How does a binder grip a surface where oily side chains lie among charged ones and stretches of polar backbone? Burying hydrophobic groups is favorable, but polar groups stripped of water need new partners. That is the problem posed by this site on ribosomal protein L7Ae from Eubacteriales, and the binder here is a nanobody. Every structure and outcome below is computed, with no laboratory measurement behind it.

Target sequence: MTSKDRVYGMLGLAMRAGKLVSGSDAVIGAIRSGGVELLIITKDISRNSLEKILKNTGDKEITCYSFGTSEELGYALGKPDRTVAAIMDKSFAEGVSAILENINEEEDT

Starting nanobody: EVQLVESGGGLVQPGGSLRLSCAASDYISRFAVMGWYRQAPGKGREFVAAIILGILTRYADSVKGRFTISRDNSKNTVYLQMNSLRAEDTAVYYCAAKYGLGGDADYWGQGTQVTVSS

Predicted structure:
Amino acid sequence: MTSKDRVYGMLGLAMRAGKLVSGSDAVIGAIRSGGVELLIITKDISRNSLEKILKNTGDKEITCYSFGTSEELGYALGKPDRTVAAIMDKSFAEGVSAILENINEEEDT
Amino acid sequence: EVQLVESGGGLVQPGGSLRLSCAASDYISRFAVMGWYRQAPGKGREFVAAIILGILTRYADSVKGRFTISRDNSKNTVYLQMNSLRAEDTAVYYCAAKYGLGGDADYWGQGTQVTVSS
């Protein structure tokens, strides 16, 4: 089981547990509410969509990773293509971050 | 403890070019934002350029069209290509990095001097 599969598995679990929202509007709403522990943004997000998210972060510090494609993220969440997801739970966020940091170190998965 | 080390500064004539490098002691892909700031004598530190999630670049108006930020993940290095240099670009240039999309930089380099002789 690859590190990529482990990330998407955890994102699916977070979604089913009600601890993840996806899609630009839902994520922006979560950012404004102050409950986001981790952002996942796909490598194929458009410039306009990324700028919209950035406009709504203000001075809040939100840990963020660029990972995968919108098709992959959507599939993992049981949704149409998704370019952004926000994890609302610290334990899920820490678990995903730990895996993602290892993927980034390897540069190869 | 992440360390950022700038290099590539020096003395250059107006209209000349320099390329600054910022080598990181950790994978640069871990940072949401990496960028460059500069400080001239007697002035505050000012924003120059940033690269955000490897997707967006942003520039101060005073450098748009002349400076280009880029990164090379395989070398853990961020670059600032500076063309058409002017006396007003004379400053100490600092590399900065942060994990989050908001907030202050988490790490700063020591700085590298760029001097554009008039």

Numbering runs sequentially along each chain, without an antibody scheme. Mutations are always in the binder, and each mutant is built from and compared with the incumbent, the best design so far.

What happens when Ile52Val and Gly103Tyr are made together? Ile52, in CDR2, rests on the target's Leu54, while Gly103, in CDR3, grazes its Asp59 and Lys60. The mutant comes out behind in the prediction and is dropped. Valine still reaches Leu54 and tyrosine leans on Asp59, but neither mutation can be blamed separately.

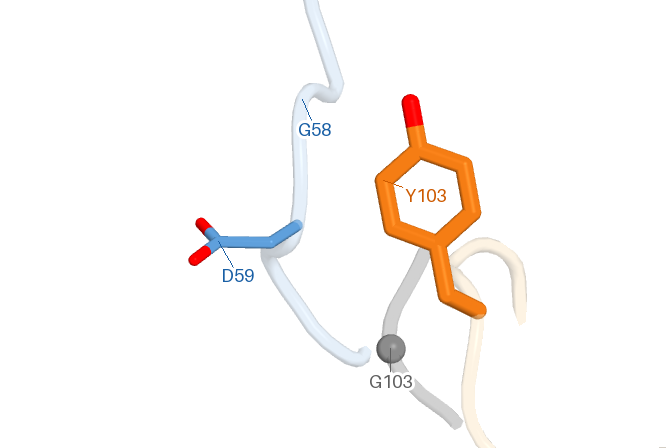
Gly103Tyr near the target's Gly58 and Asp59, with the old side chain gray, the new one orange and target residues blue. These views use one predicted model apiece and draw its polar contacts as dashes; a bond that most other predictions lack is treated as absent in the text.

How does Tyr27Arg fare in CDR1? The tyrosine lies against the target's Asn104. Predicted affinity rises, and this becomes the incumbent. Arginine hydrogen-bonds to the Asn104 backbone and forms a salt bridge with the target's Asp108, so a positive charge plausibly suits this acidic helix, at least in this background.

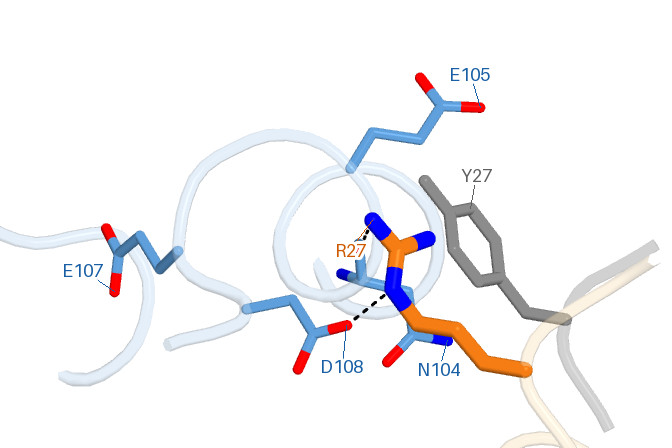
Tyr27Arg beside the target's Asn104, Glu105 and Asp108.

What does Gly102Asn do in CDR3? The glycine only skims the target's loop from Gly58 to Glu61. The modelled interface deteriorates, so glycine stays. Asparagine hydrogen-bonds to the target's Thr57 and the backbone of Gly58 and Lys60, but the binder's Leu101 loses touch with that threonine. Perhaps a side chain here disturbs the loop's fit more than new bonds can repay.

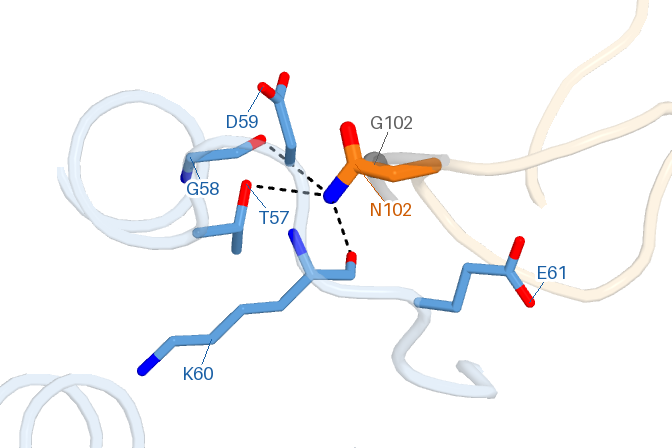
Gly102Asn with the target's loop from Thr57 to Glu61.

And the CDR2 pair Ile55Leu and Thr57Ser? Ile55 touches the target's Leu50, and the binder's Thr57 has no lasting contact. This mutant comes out ahead in the prediction, and both mutations are kept. Leucine reaches the target's Lys43 as well as Leu50, serine brushes its Arg47, and the binder's Tyr99 gains a backbone hydrogen bond to the target's Glu61. CDR2 may sit better, though the credit cannot be divided.

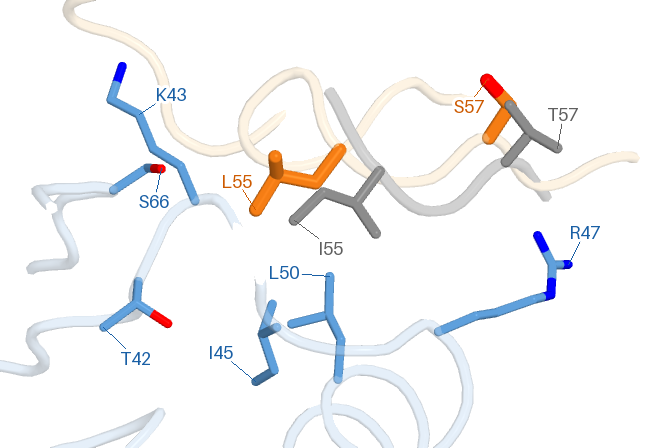
Ile55Leu and Thr57Ser near the target's Lys43, Arg47 and Leu50.

What follows from Arg27Asn with Gly102Lys? Arg27 now lies against the target's Glu105, and Gly102 skims the loop around its Lys60. Predicted affinity falls sharply, and the incumbent stands. The binder shifts, leaving Asn27 without a steady partner and Lys102 just reaching the target's Thr63 and Cys64. Poor tolerance of a side chain at 102 may contribute, but neither mutation is isolated.

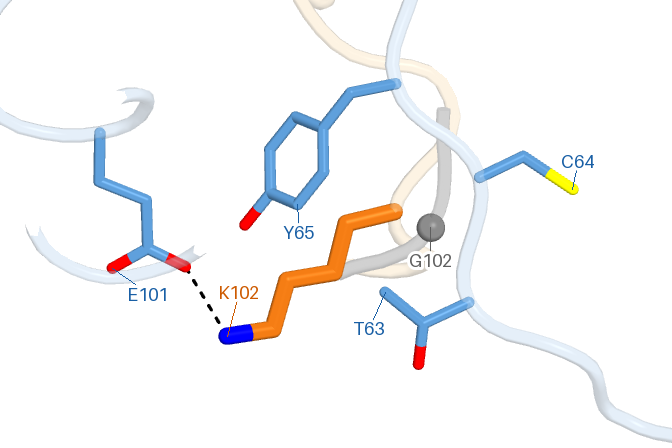
Gly102Lys near the target's Thr63 and Cys64, with the old binder laid onto the new pose.

What about Arg58Glu with Asp106Ala? Arg58, in CDR2, forms a salt bridge with the target's Glu51 and touches Leu54, while Asp106, in CDR3, sits near the like-charged Glu61. The prediction is about level, and neither is adopted. In a shifted pose, Glu58 pairs with the target's Arg47 but lies close to Glu51, and Ala106 has no steady contact. Removing one repulsion while adding another may even out.

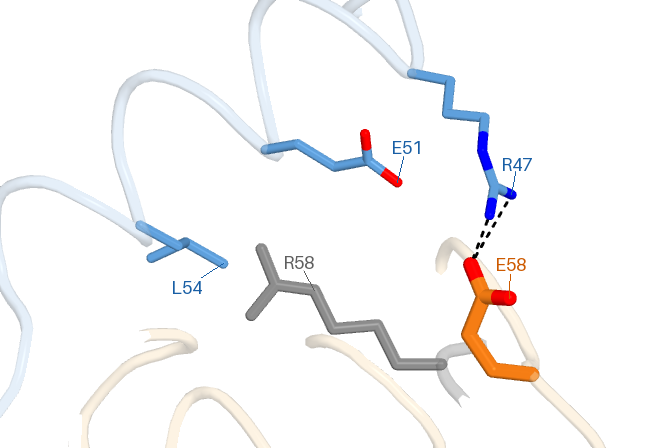
Arg58Glu near the target's Arg47, Glu51 and Leu54.

What does Leu56Phe bring to CDR2? The leucine rests on the target's Arg47, Leu50 and Glu51. The modelled interface improves, making this the new incumbent. The ring covers the target's Ile45, Ser46, Arg47 and Leu50. The binder's Ile52 and Leu53 also settle onto Leu50, and its Ser57 backbone hydrogen-bonds to Arg47. A broad hydrophobic face probably fills this patch better and draws its neighbors in.

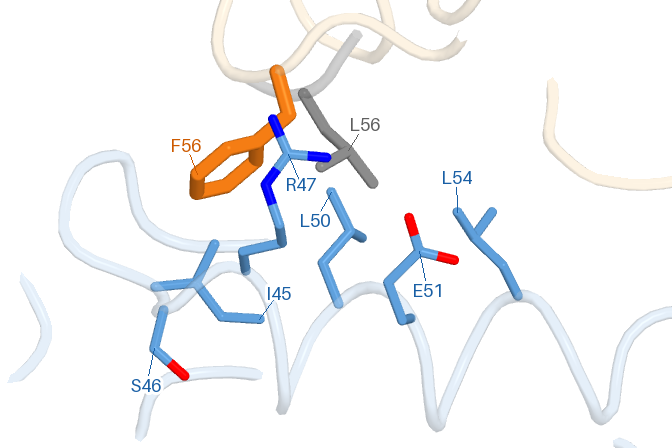
Leu56Phe with the target's Ile45, Ser46, Arg47 and Leu50.

How do Ser29Lys and Arg58Asn compare? Ser29, in CDR1, hydrogen-bonds to the target's Asp108, and Arg58 pairs with its Glu51. Predicted affinity falls, so both are discarded. Lysine forms a salt bridge with Asp108 and asparagine hydrogen-bonds to the target's Arg47, but the Glu51 bridge is gone and the binder's Arg27 loses contacts along the acidic helix. The new bonds may simply cost too many existing ones.

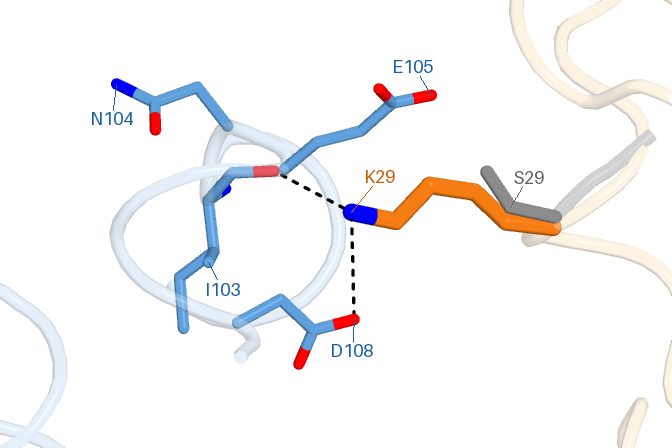
Ser29Lys beside the target's Ile103, Glu105 and Asp108.

What does Gly102Tyr do on its own? The glycine lightly touches the target's Thr57, Gly58, Lys60 and Glu61. The mutant comes out far behind in the prediction and is set aside. Tyrosine lies against that loop, but backbone hydrogen bonds break from the binder's Tyr99 to the target's Glu61 and Cys64, and from Leu101 to its Ile62. The added bulk seems to pry CDR3 off the target's strand.

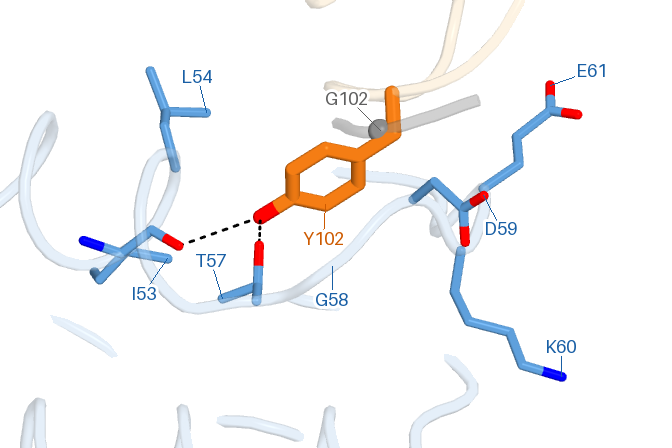
Gly102Tyr beside the target's Thr57, Asp59 and Lys60.

What comes of Phe56Asn with Asp106Ser? Phe56 spans the target's Ile45, Ser46, Arg47 and Leu50, and Asp106 remains near its Glu61. The modelled interface deteriorates greatly, and the incumbent stays. Asparagine reaches only Arg47 and Leu50, the binder's Ile52 and Leu53 leave Leu50, and serine grazes Glu61. Lost hydrophobic cover is the likelier cause, though the pair is not separated.

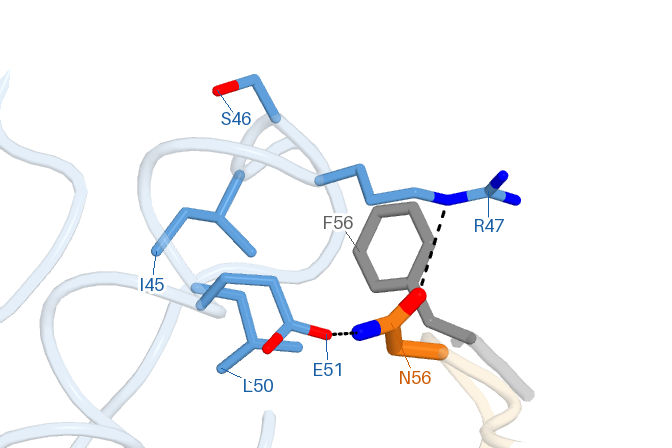
Phe56Asn near the target's Ile45, Arg47 and Leu50.

Does Ser57Asp make a difference? The serine's backbone hydrogen-bonds to the target's Arg47. Predicted affinity holds about steady, and serine is retained. Aspartate keeps the same bond, presumably because this contact does not use the side chain.

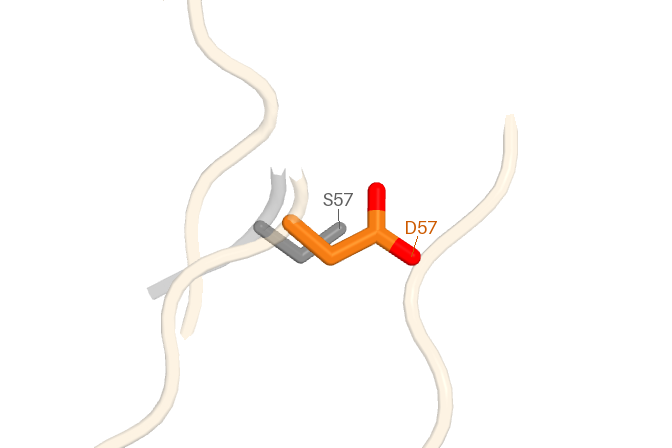
Ser57Asp, with no target residue close enough to be drawn.

What if Arg27Tyr restores the original residue? Arginine now bonds to both the backbone and side chain of the target's Glu101 and touches Glu105 and Asp108. The prediction hardly moves, and arginine stays. Tyrosine only rests on Glu105, so the contacts do not explain the tie. Arginine's earlier advantage may matter less now that CDR2 has changed.

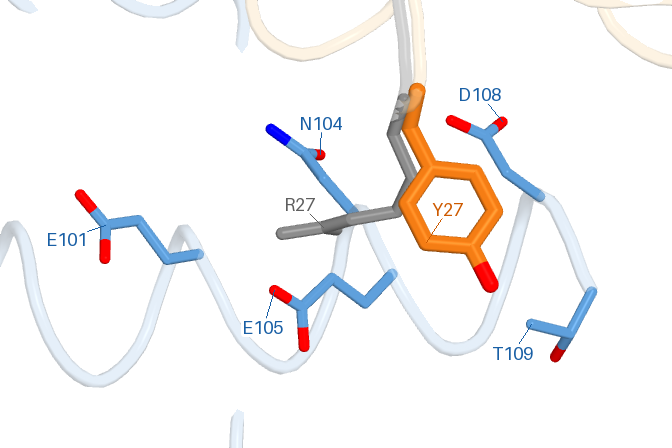
Arg27Tyr beside the target's Glu101, Glu105 and Asp108.

What does a methyl group do in Gly100Ala? This CDR3 glycine hydrogen-bonds through its backbone to the target's Glu61. The mutant comes out behind in the prediction and is not kept. Alanine touches the target's Glu61 and Ile62, but that bond disappears, as do the backbone bonds of the binder's Tyr99. The chain probably needs glycine's small size or flexibility to lie this close.

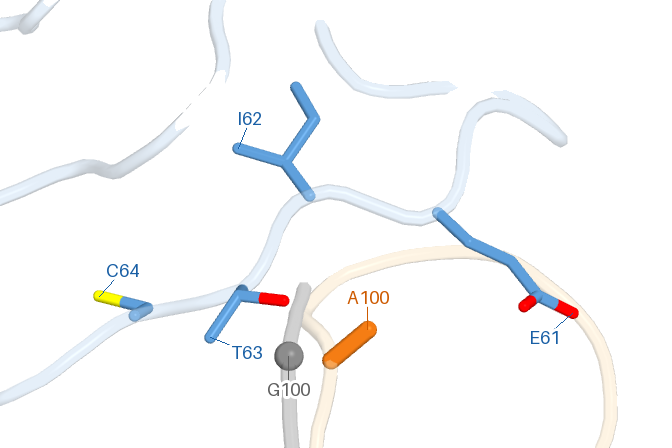
Gly100Ala near the target's Glu61, Ile62 and Cys64.

And Arg27Asp with Gly102Arg? Arg27 engages the target's Glu101, Glu105 and Asp108, while Gly102 skims the loop around its Lys60. Predicted affinity falls steeply, and the mutant is dropped. No reliable binding position emerges, so contacts cannot be read. An acid facing acids and bulk at 102 are both plausible causes.

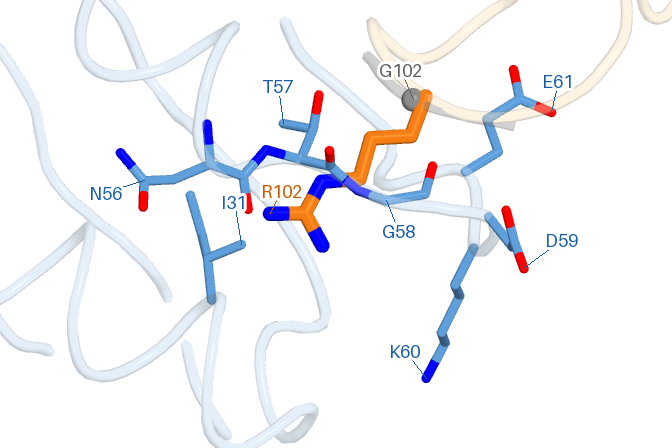
Gly102Arg near the target's Thr57 to Glu61, with the mutant laid onto the earlier design's pose.

How does Leu101Met fare? This CDR3 leucine nestles against the target's Leu54 and Cys64 and pairs its backbone with that of Ile62. The modelled interface deteriorates, so leucine remains. Methionine keeps those contacts and adds the target's Thr57, but the binder's Tyr99 loses its backbone bond to Cys64. Leucine's compact, branched shape may seat the loop better.

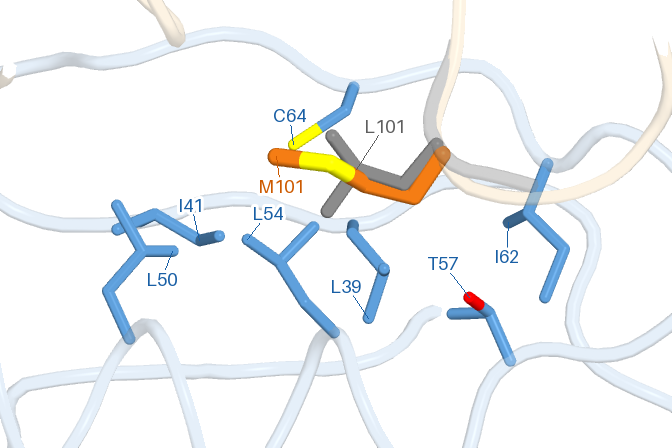
Leu101Met among the target's Leu54, Thr57, Ile62 and Cys64.

What about Ser57Ile with Tyr99Met? Both old residues bond through their backbones, Ser57 to the target's Arg47 and Tyr99 to its Glu61 and Cys64. Predicted affinity falls, and neither is carried forward. Those bonds survive, while the binder's Arg30 stops resting on the target's Glu101 and Ile52 leaves its Leu50. The contacts give no clear cause.

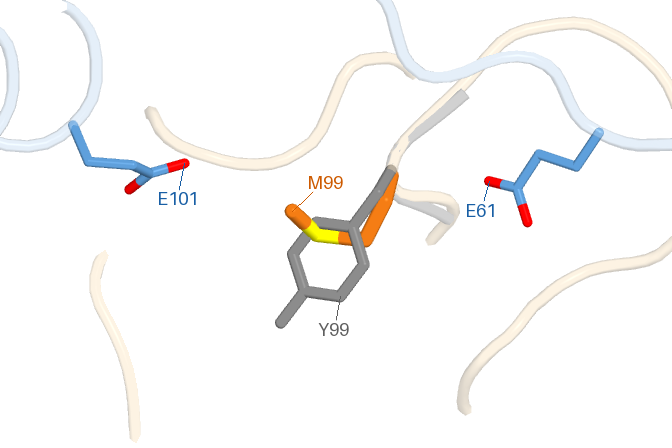
Tyr99Met near the target's Glu61 and Glu101.

What does Leu101Pro do? Leucine offers a side chain to the target's Leu54 and Cys64 and a backbone bond to its Ile62. The mutant comes out far behind in the prediction, leaving the incumbent in place. Proline still touches Leu54 and Cys64, but the bond to Ile62 is gone. Its rigid ring and missing backbone NH are the likely reasons.

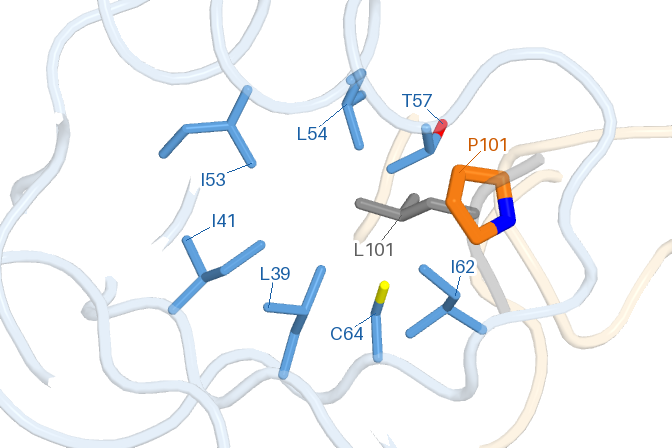
Leu101Pro among the target's Leu54, Ile62 and Cys64.

What results from Ile52Leu with Leu101Trp? Ile52 touches the target's Leu50 and Leu54, and Leu101 sits between Leu54 and Cys64, bonded to Ile62. The modelled interface deteriorates severely, and both are discarded. Leu52 moves to the target's Glu51, while tryptophan lies against Leu54 and Lys55, losing Cys64 and the Ile62 bond. The indole may be too large, though the change at 52 could share the blame.

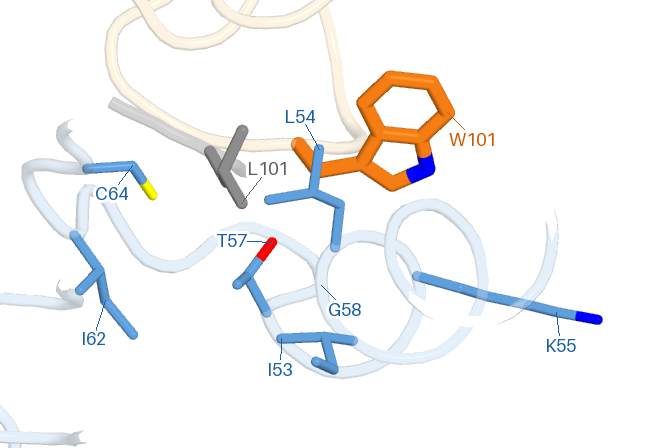
Leu101Trp near the target's Leu54, Lys55 and Thr57.

How do Ser29Arg and Phe56Lys fare? Ser29 hydrogen-bonds to the target's Asp108, and Phe56 covers the patch from its Ile45 to Leu50. Predicted affinity falls a long way, and the incumbent stands. Arginine forms a salt bridge with the target's Glu105 and lysine with Glu51, but lysine also lies near the positive Arg47, and the binder's Ile52 leaves Leu50. The new bridges probably cannot replace the ring's packing, though neither mutation is tested alone.

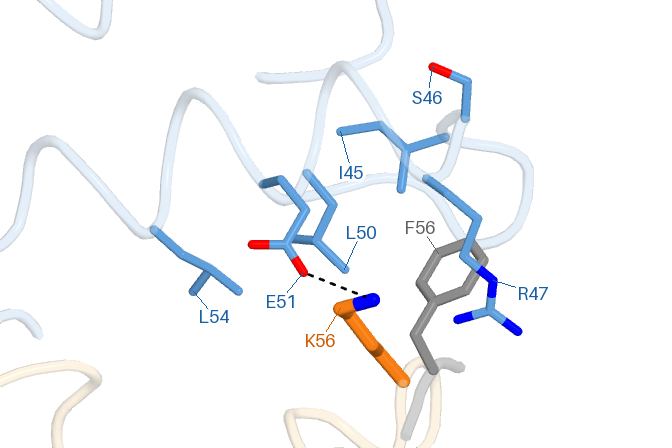
Phe56Lys near the target's Arg47, Leu50 and Glu51.

The best design overall carries Tyr27Arg, Ile55Leu, Leu56Phe and Thr57Ser. It comes out far ahead of the start in the prediction, with a confidently modelled interface.

Final nanobody: EVQLVESGGGLVQPGGSLRLSCAASDRISRFAVMGWYRQAPGKGREFVAAIILGLFSRYADSVKGRFTISRDNSKNTVYLQMNSLRAEDTAVYYCAAKYGLGGDADYWGQGTQVTVSS

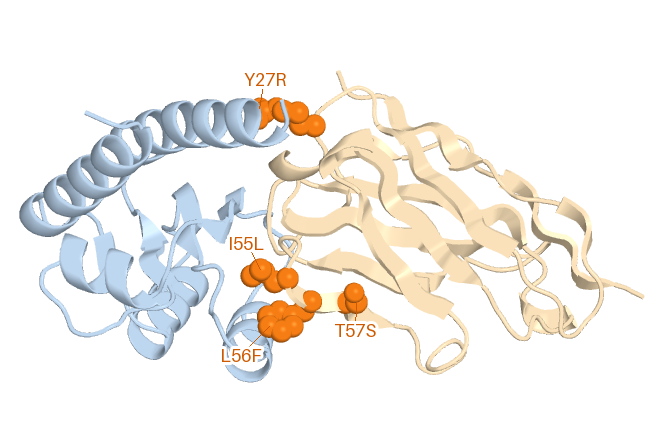
The final complex, with the target pale blue, the binder pale orange and side chains that differ from the start as orange spheres.

What, then, does this target want from a binder? The predictions favor a hydrophobic CDR2, with Ile52 and Leu53 against the target's Leu50 and its neighbors, Leu55 by its Lys43, and an aromatic ring at 56 over Ile45 to Leu50. In CDR3 they favor leucine at 101 and glycines at 100 and 102, which appear to let the backbone bond along the target's Glu61 to Cys64.

Around the edge, the binder's Arg27, Ser29 and Arg30 meet the acidic helix and Arg58 pairs with the target's Glu51, although tyrosine does about as well at 27 in the final background. Position 57 accepts serine or aspartate. The predictions weigh against side chains at 100 or 102, against proline or methionine at 101 and, less certainly, against tryptophan there or polar residues at 56. New salt bridges and hydrogen bonds are no guarantee of a predicted gain when existing packing or backbone pairing is lost.